Interviewer: The site on this MerR HTH family regulatory protein from Desulfofustis glycolicus spans helices and a loop, mixing acidic, basic and hydrophobic side chains. How does a nanobody complement such a patchwork?

The target is: MKRYELIVDERRLLTIEELGRLVDVHPDLLQRFVVYGLIDPEIDKPCLLFADRAIVRIRKIQRLRGDLGLNLAGCGVVLDLLDRIDDLEREIHYLRSVF

The starting nanobody, numbered sequentially rather than by an antibody scheme, is: QVQLVESGGGLVQAGGSLRLSCAASGRTFLIYSTGWFRQAQGKEREFVATINLSDGSTYYTNSVKGRFTISRDDATNTVYLQMNSLKPEDTAIYYCAASTTERGGGVSLGRYANYWGQGTQVTVSS

Predicted starting complex, target first:
């Protein structure tokens, strides 16, 4: 009962400190990711809280930085382009199902 | 593209209830999240509540938790804000907003919203 309730009732939200421990990134760097618009919180008061999907996005940012040597601004450009591709693929999928 | 139409605002006494509706039309399959913001006279627009339409996750500003409930009707593409135990400080123009990107979840809807309604006035008298 409680296990099923936790799954249904809430997607776990993470503080920046918890997120940093999960992805092995210092919270100060994660704060810079927020300032550069690379990750987005679900709640910002009284403190920043993130959904678990931020874990995947942070790992993506670290791969871009580590493998390609991109700075944070460069990561932002790549992530914006990838987000755009995902949006367009969603629209194409819908159009194929209707037309 | 997408149009959002709010309804349900009005005048109510403190302690009363109102239900706001946000009906979406157009290419509604593009909408990832929908939510409510409010702006009191002389103040900045503030986040009230959001619902992520893919998984049903909801988020609220602290001042409305336990009093307001956001919900949706999938059949009519309508999102509701049930406002109970209303206070004079809840007086504001309430705006519906929607985002077509998953980045617009929770409070971030205010930054990424692609569509905004015209607003509906809620007035709570003491």
């Amino acid at each position: 009962m409680k296990r099923y309730e936790l799954i249904v009732d809430e997607r776990r939200l993470l503080t920046i400190e918890e997120l940093g421990r999960l992805v092995d990134v210092h919270p100060d760097l994660l704060q810079r990711f927020v300032v550069y618009g690379l990750i987005d919180p679900e709640i910002d008061k009284p403190c920043l809280l993130f959904a678990d999907r931020a874990i995947v996005r942070i790992r993506k940012i670290q791969r871009l930085r580590g493998d390609l040597g991109l700075n944070l601004a460069g990561c932002g450009v790549v992530l914006d382009l990838l987000d755009r591709i995902d949006d367009l693929e969603r629209e194409i999928h819908y159009l194929r199902s209707v037309f | 593209q997408v149009q959002l139409v709010e309804s349900g605002g009005g005048l109510v006494q403190a302690g009363g209830s109102l239900r706001l509706s946000c009906a979406a039309s157009g290419r509604t399959f593009l909408i990832y999240s929908t939510g409510w913001f409010r702006q009191a006279q002389g103040k900045e627009r503030e986040f009230v509540a959001t619902i992520n339409l893919s998984d049903g996750s909801t988020y609220y500003t602290n001042s409305v938790k336990g009093r307001f409930t956001i919900s949706r009707d999938d059949a009519t593409n309508t999102v509701y804000l049930q406002m109970n135990s209303l206070k004079p400080e809840d007086t504001a123009i309430y705006y519906c907003a929607a985002s077509t990107t998953e980045r617009g979840g929770g409070v971030s809807l205010g930054r990424y919203a692609n569509y905004w309604g015209q607003g509906t006035q809620v007035t709570v008298s003491s």

Designer: Each round tests a substitution on the current lead. All structures and outcomes here are computed, not measured.

Interviewer: First is G105A, in CDR3, where the glycine grazes the target's Pro41, Glu42 and Arg53. How does it affect the bound state?

Designer: The bound state is predicted to be stabilised, making this the current lead. Ala105 packs against Glu42, which may outweigh the binder's Gly106 losing its backbone hydrogen bond to that residue.

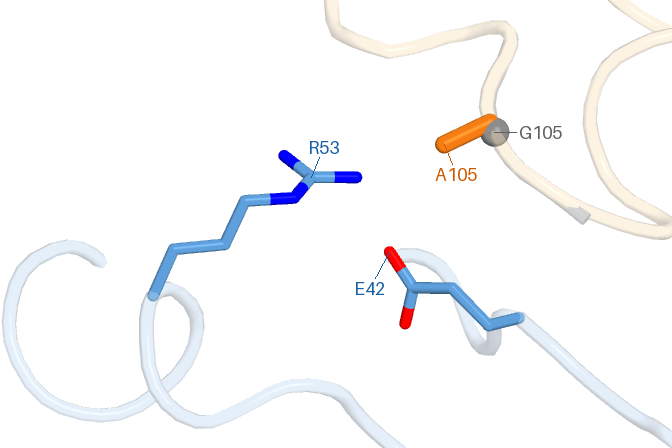
G105A near the target's Glu42 and Arg53, with the old side chain gray, the new one orange and target residues blue. The close-ups each come from a single predicted structure, whose polar contacts are dashed; the text follows the consensus of the predictions, so the two can differ.

Interviewer: Arg103, in CDR3, forms salt bridges with the target's Asp40, Asp80 and Asp83 and hydrogen-bonds to its Gly37 backbone, although Arg57 is close. Which way does R103G push binding?

Designer: Sharply downward, in the prediction. No reliable pose emerges, probably because glycine leaves that acidic cluster without a positive partner.

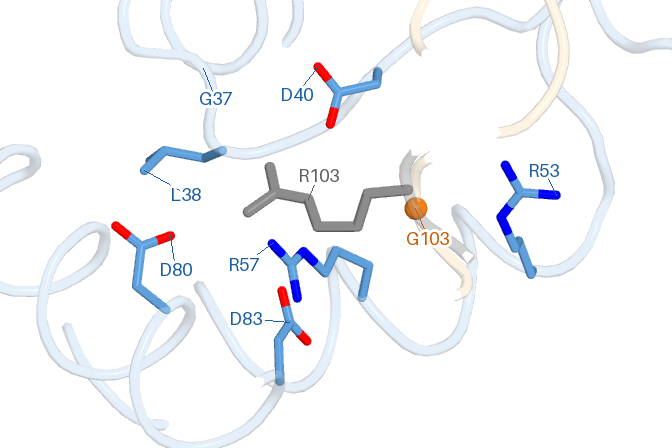
R103G with the target's Gly37, Asp40, Arg57, Asp80 and Asp83.

Interviewer: Ala105 rests against the target's Glu42. Does the A105Y variant hold on as well?

Designer: About as well, by prediction, so alanine stays. The tyrosine lies against the target's Arg53 instead, apparently an even trade.

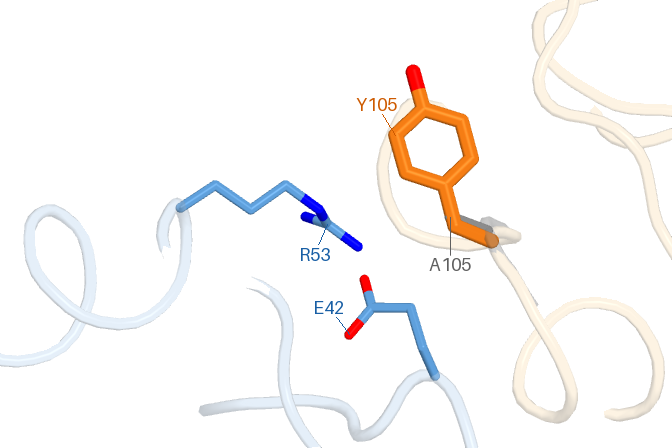
A105Y beside the target's Glu42 and Arg53.

Interviewer: Ser108, in CDR3, hydrogen-bonds to the backbone of the target's Pro41. What does S108L do?

Designer: It greatly weakens predicted binding, and the complex cannot be modelled with confidence. Leucine has no hydroxyl for that bond and may be too bulky.

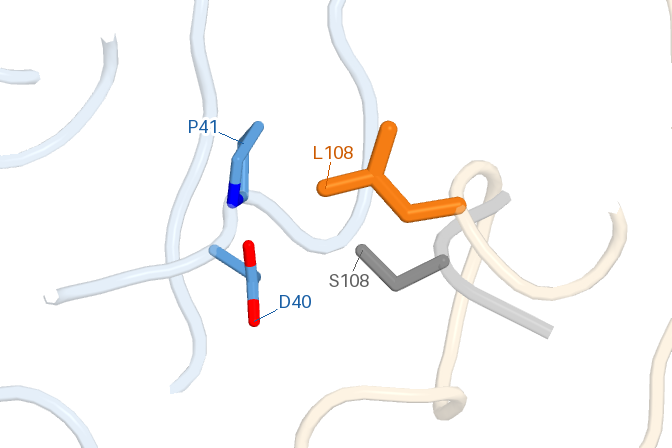
S108L beside the target's Asp40 and Pro41.

Interviewer: In CDR1, Phe29 packs against the target's Tyr94. How do you rate F29G?

Designer: Beneficial, as modelled, and it becomes the current lead. Gly29 only brushes the target's Arg90 and Tyr94, but the binder's Arg27 and Leu30 now pack against Tyr94. Removing the ring seems to let them settle in.

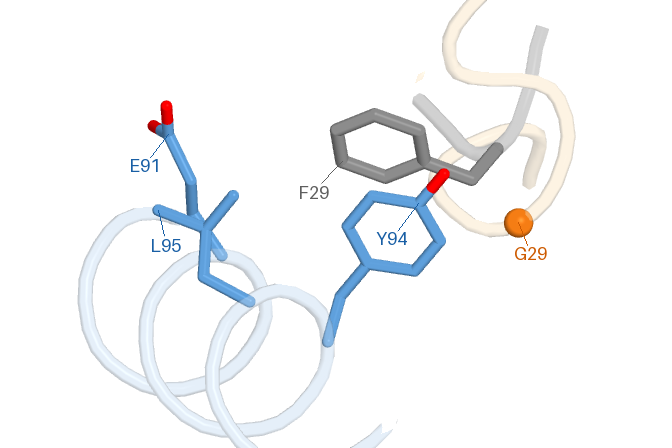
F29G near the target's Glu91, Tyr94 and Leu95.

Interviewer: Tyr59, in CDR2, lies against the target's Leu13 and Glu42. Is Y59N expected to enhance or reduce affinity?

Designer: It is expected to reduce it, so tyrosine stays. Asn59 hydrogen-bonds to the target's Arg11 and Glu42 and packs against Glu42 and Ile43. However, the Leu13 contact goes, as does the binder's Ala105 contact with Glu42. Polar bonds may be poor compensation for a broad ring.

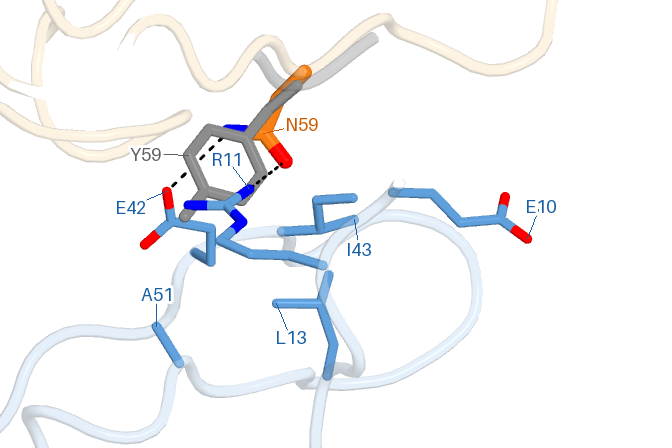
Y59N with the target's Arg11, Leu13, Glu42 and Ile43.

Interviewer: Val107, in CDR3, packs along the target's loop from Pro41 to Asp44 and pairs backbones with Glu42. What is the impact of V107A on the bound state?

Designer: The modelled complex is destabilised, so valine remains. The backbone hydrogen bond survives but the packing disappears, suggesting alanine is too short.

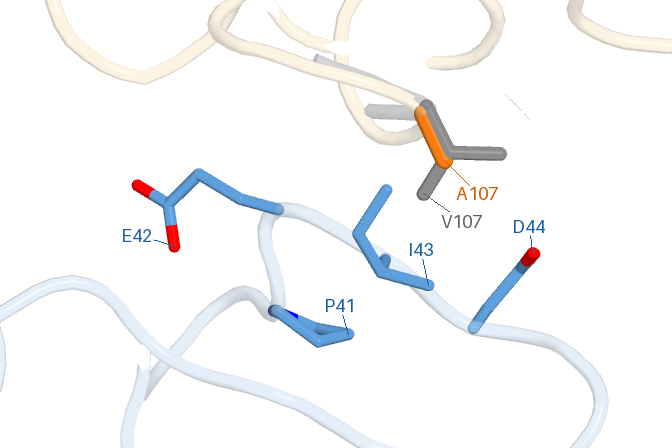
V107A along the target's Pro41, Glu42, Ile43 and Asp44.

Interviewer: Back to the binder's Arg103, among the target's aspartates. In which direction does R103M move binding?

Designer: Steeply downward, the prediction says, with no trustworthy placement of the binder. Methionine is long but uncharged, so reach alone seems insufficient.

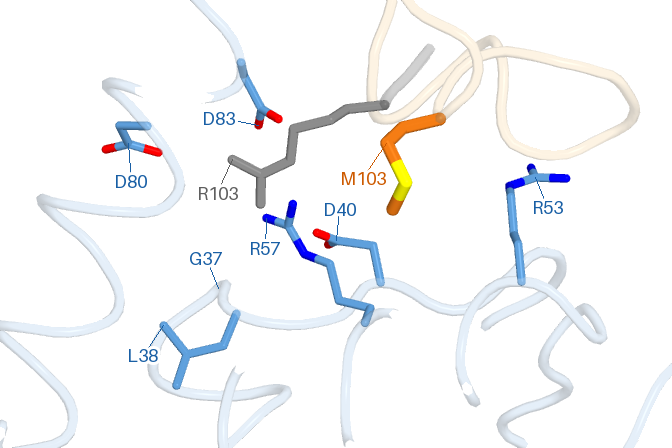
R103M with the target's Gly37, Asp40, Asp80 and Asp83.

Interviewer: V107T puts a hydroxyl in place of a methyl on the valine lining the target's loop. Does that variant hold on as well?

Designer: No, it is predicted to hold less well and is dropped. Thr107 keeps the backbone bond and the packing from Glu42 to Asp44, but loses Pro41. With similar shapes, the likely cost is polarity at a packed position.

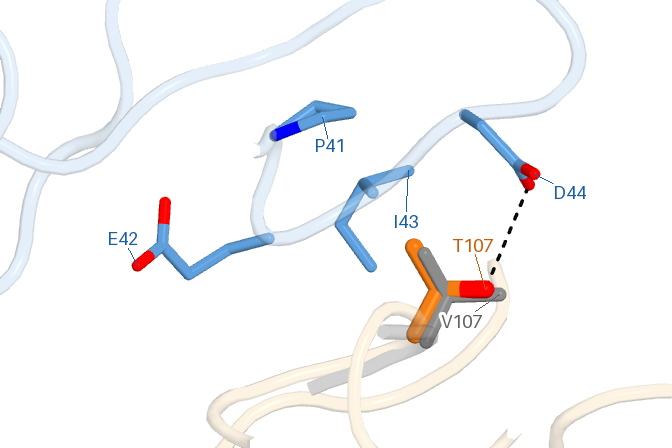
V107T along the target's Pro41, Glu42, Ile43 and Asp44.

Interviewer: Glu102, in CDR3, now sits near a like charge, the target's Asp86. What does E102S do to binding?

Designer: Nothing notable; computed binding holds steady and glutamate stays. Ser102 hardly reaches the target's Arg53 and Asp87, and any repulsion it relieves appears minor.

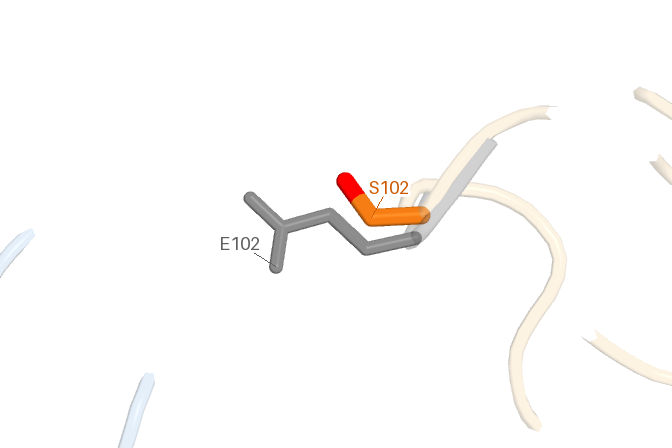
E102S, with no target residue close enough to be drawn.

Interviewer: How do you rate S108K, at the serine bonded to the target's Pro41 backbone?

Designer: Very harmful, by prediction, leaving the pose uncertain. Despite the target's nearby Asp40, lysine fares like leucine, which suggests a need for something small that can hydrogen-bond.

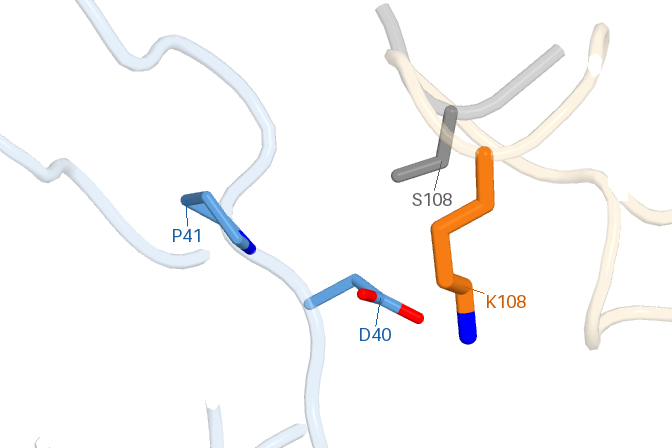
S108K beside the target's Asp40 and Pro41.

Interviewer: The binder's Gly29 just skims the target's Arg90 and Tyr94. Should G29E enhance or reduce affinity?

Designer: A reduction is expected, so glycine stays. Glu29 hydrogen-bonds to Tyr94 and packs against it, and the binder's Tyr32 meets Arg90. But the binder's Leu30 loses its packing with the target's Glu91 and Tyr94. Like phenylalanine, glutamate may displace a more useful neighbour.

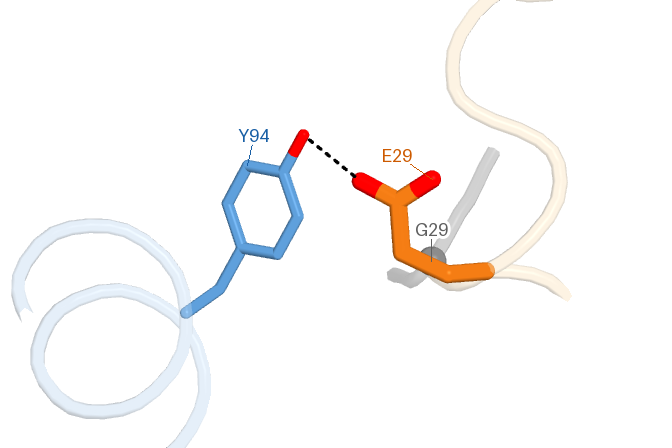
G29E beside the target's Tyr94.

Interviewer: R103Y offers a ring to the target aspartates that the arginine bridges. How does the bound state respond?

Designer: It is strongly destabilised in the model, so arginine remains. Tyr103 hydrogen-bonds to and packs against only Asp83, and the binder's Ala105 loses its contact. New salt bridges, from the binder's Asp55 and Arg111 to the target's Arg11 and Asp40 respectively, apparently cannot replace the charge at this position.

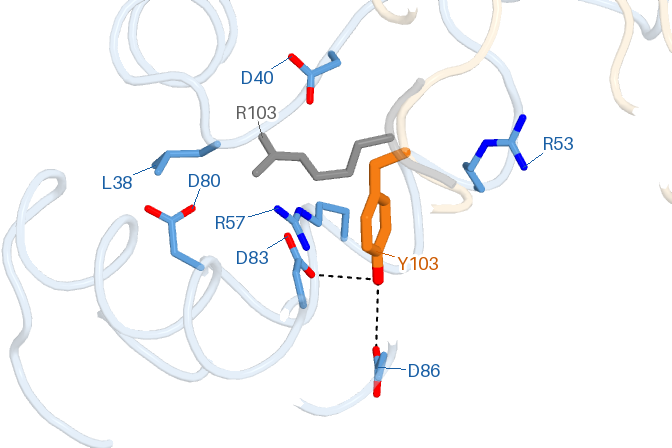
R103Y with the target's Asp40, Asp80, Asp83 and Asp86.

Interviewer: Tyr112, in CDR3, packs against the target's Asp40 and hydrogen-bonds to it. Where does Y112F push binding?

Designer: Nowhere much; predicted binding stays put, and so does the current lead. Phe112 keeps the packing while the binder's Arg111 gains a salt bridge to Asp40, so the hydroxyl is either dispensable or compensated for.

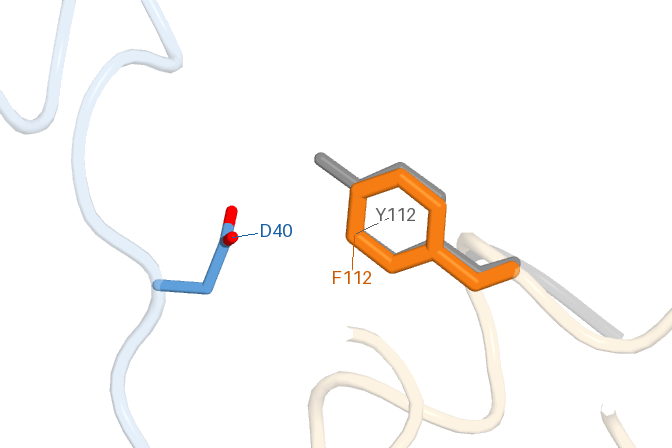
Y112F beside the target's Asp40.

Interviewer: Leu30, in CDR1, packs against the target's Glu91 and Tyr94, and its backbone hydrogen-bonds to Arg90. Does the L30R variant grip as well?

Designer: No, its modelled grip is weaker, so leucine stays. Arg30 packs and forms a salt bridge with Glu91, and the binder's Asp55 and Ser57 engage the target's Arg11. Yet its Tyr94 and Arg90 contacts vanish, and those presumably matter more.

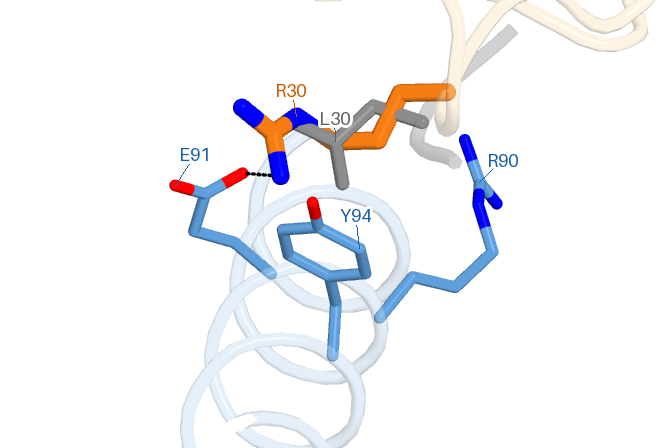
L30R with the target's Arg90, Glu91 and Tyr94.

Interviewer: Arg27, also in CDR1, has a salt bridge to the target's Glu91 and leans on Tyr94. What does R27F do?

Designer: Little to predicted binding, and it is not adopted. Phe27 keeps the Tyr94 packing, while the salt bridge and the binder's Ala105 contact go. That bridge seems to contribute little.

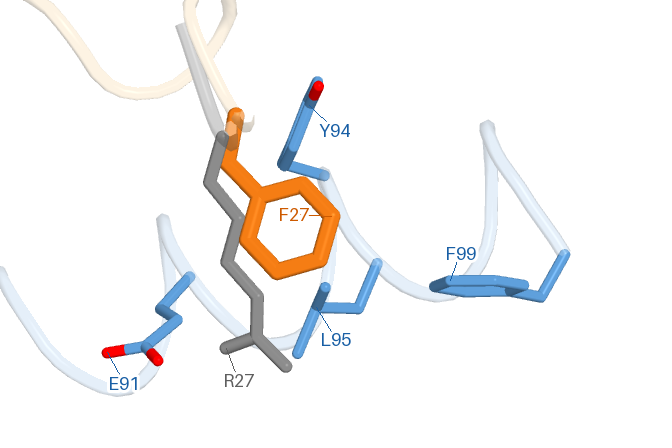
R27F near the target's Glu91, Tyr94 and Leu95.

Interviewer: How do you rate Y112R, at the tyrosine packed and hydrogen-bonded to the target's Asp40?

Designer: Beneficial, in the prediction, and it becomes the current lead. Arg112 forms a salt bridge with Asp40 and hydrogen-bonds to the target's Gly37 backbone. The binder's Arg27, Thr101 and Glu102 gain packing with the target's Leu95, Asp87 and Arg90 respectively, while its Arg103 loses Asp80 and its Ala105 loses Glu42. Positive charge plausibly suits this acidic spot better than either ring.

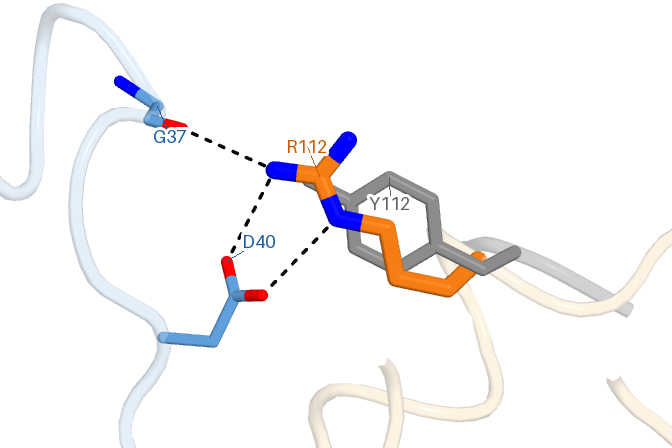
Y112R beside the target's Gly37 and Asp40.

Interviewer: Which design comes out best overall?

Designer: The one combining G105A, F29G and Y112R, with a confidently modelled interface and far better predicted binding than the start.

Its sequence is: QVQLVESGGGLVQAGGSLRLSCAASGRTGLIYSTGWFRQAQGKEREFVATINLSDGSTYYTNSVKGRFTISRDDATNTVYLQMNSLKPEDTAIYYCAASTTERGAGVSLGRRANYWGQGTQVTVSS

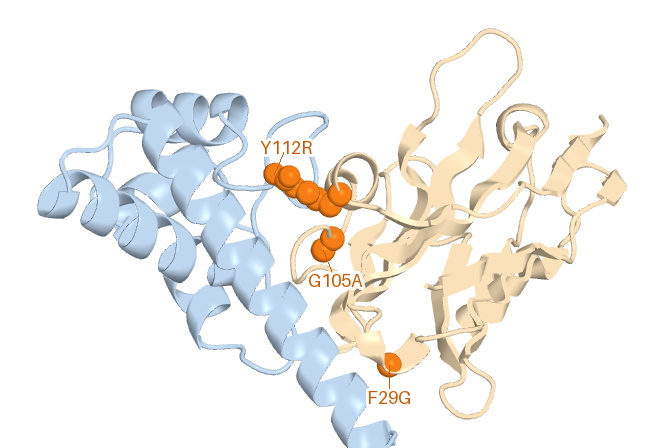
The whole final complex, with the target pale blue, the binder pale orange and side chains that differ from the start as orange spheres.

Interviewer: So what does this target want from a binder?

Designer: The predictions favor arginines at binder positions 103 and 112, facing the target's Asp40 and Gly37 backbone, with Arg103 also reaching Asp83. Along the target's loop, they favor the binder's small, hydrogen-bonding Ser108, its nonpolar Val107 and its aromatic Tyr59. At the helix bearing the target's Tyr94, they favor glycine at binder position 29, apparently making room for Leu30. Binder position 105 takes alanine or tyrosine, and 27 and 102 tolerate the changes tried.

They disfavor removing the charge at 103, adding bulk at 108 or 29, and making 107 smaller or more polar. They also warn against trading the hydrophobic packing at 30 or 59 for new polar contacts.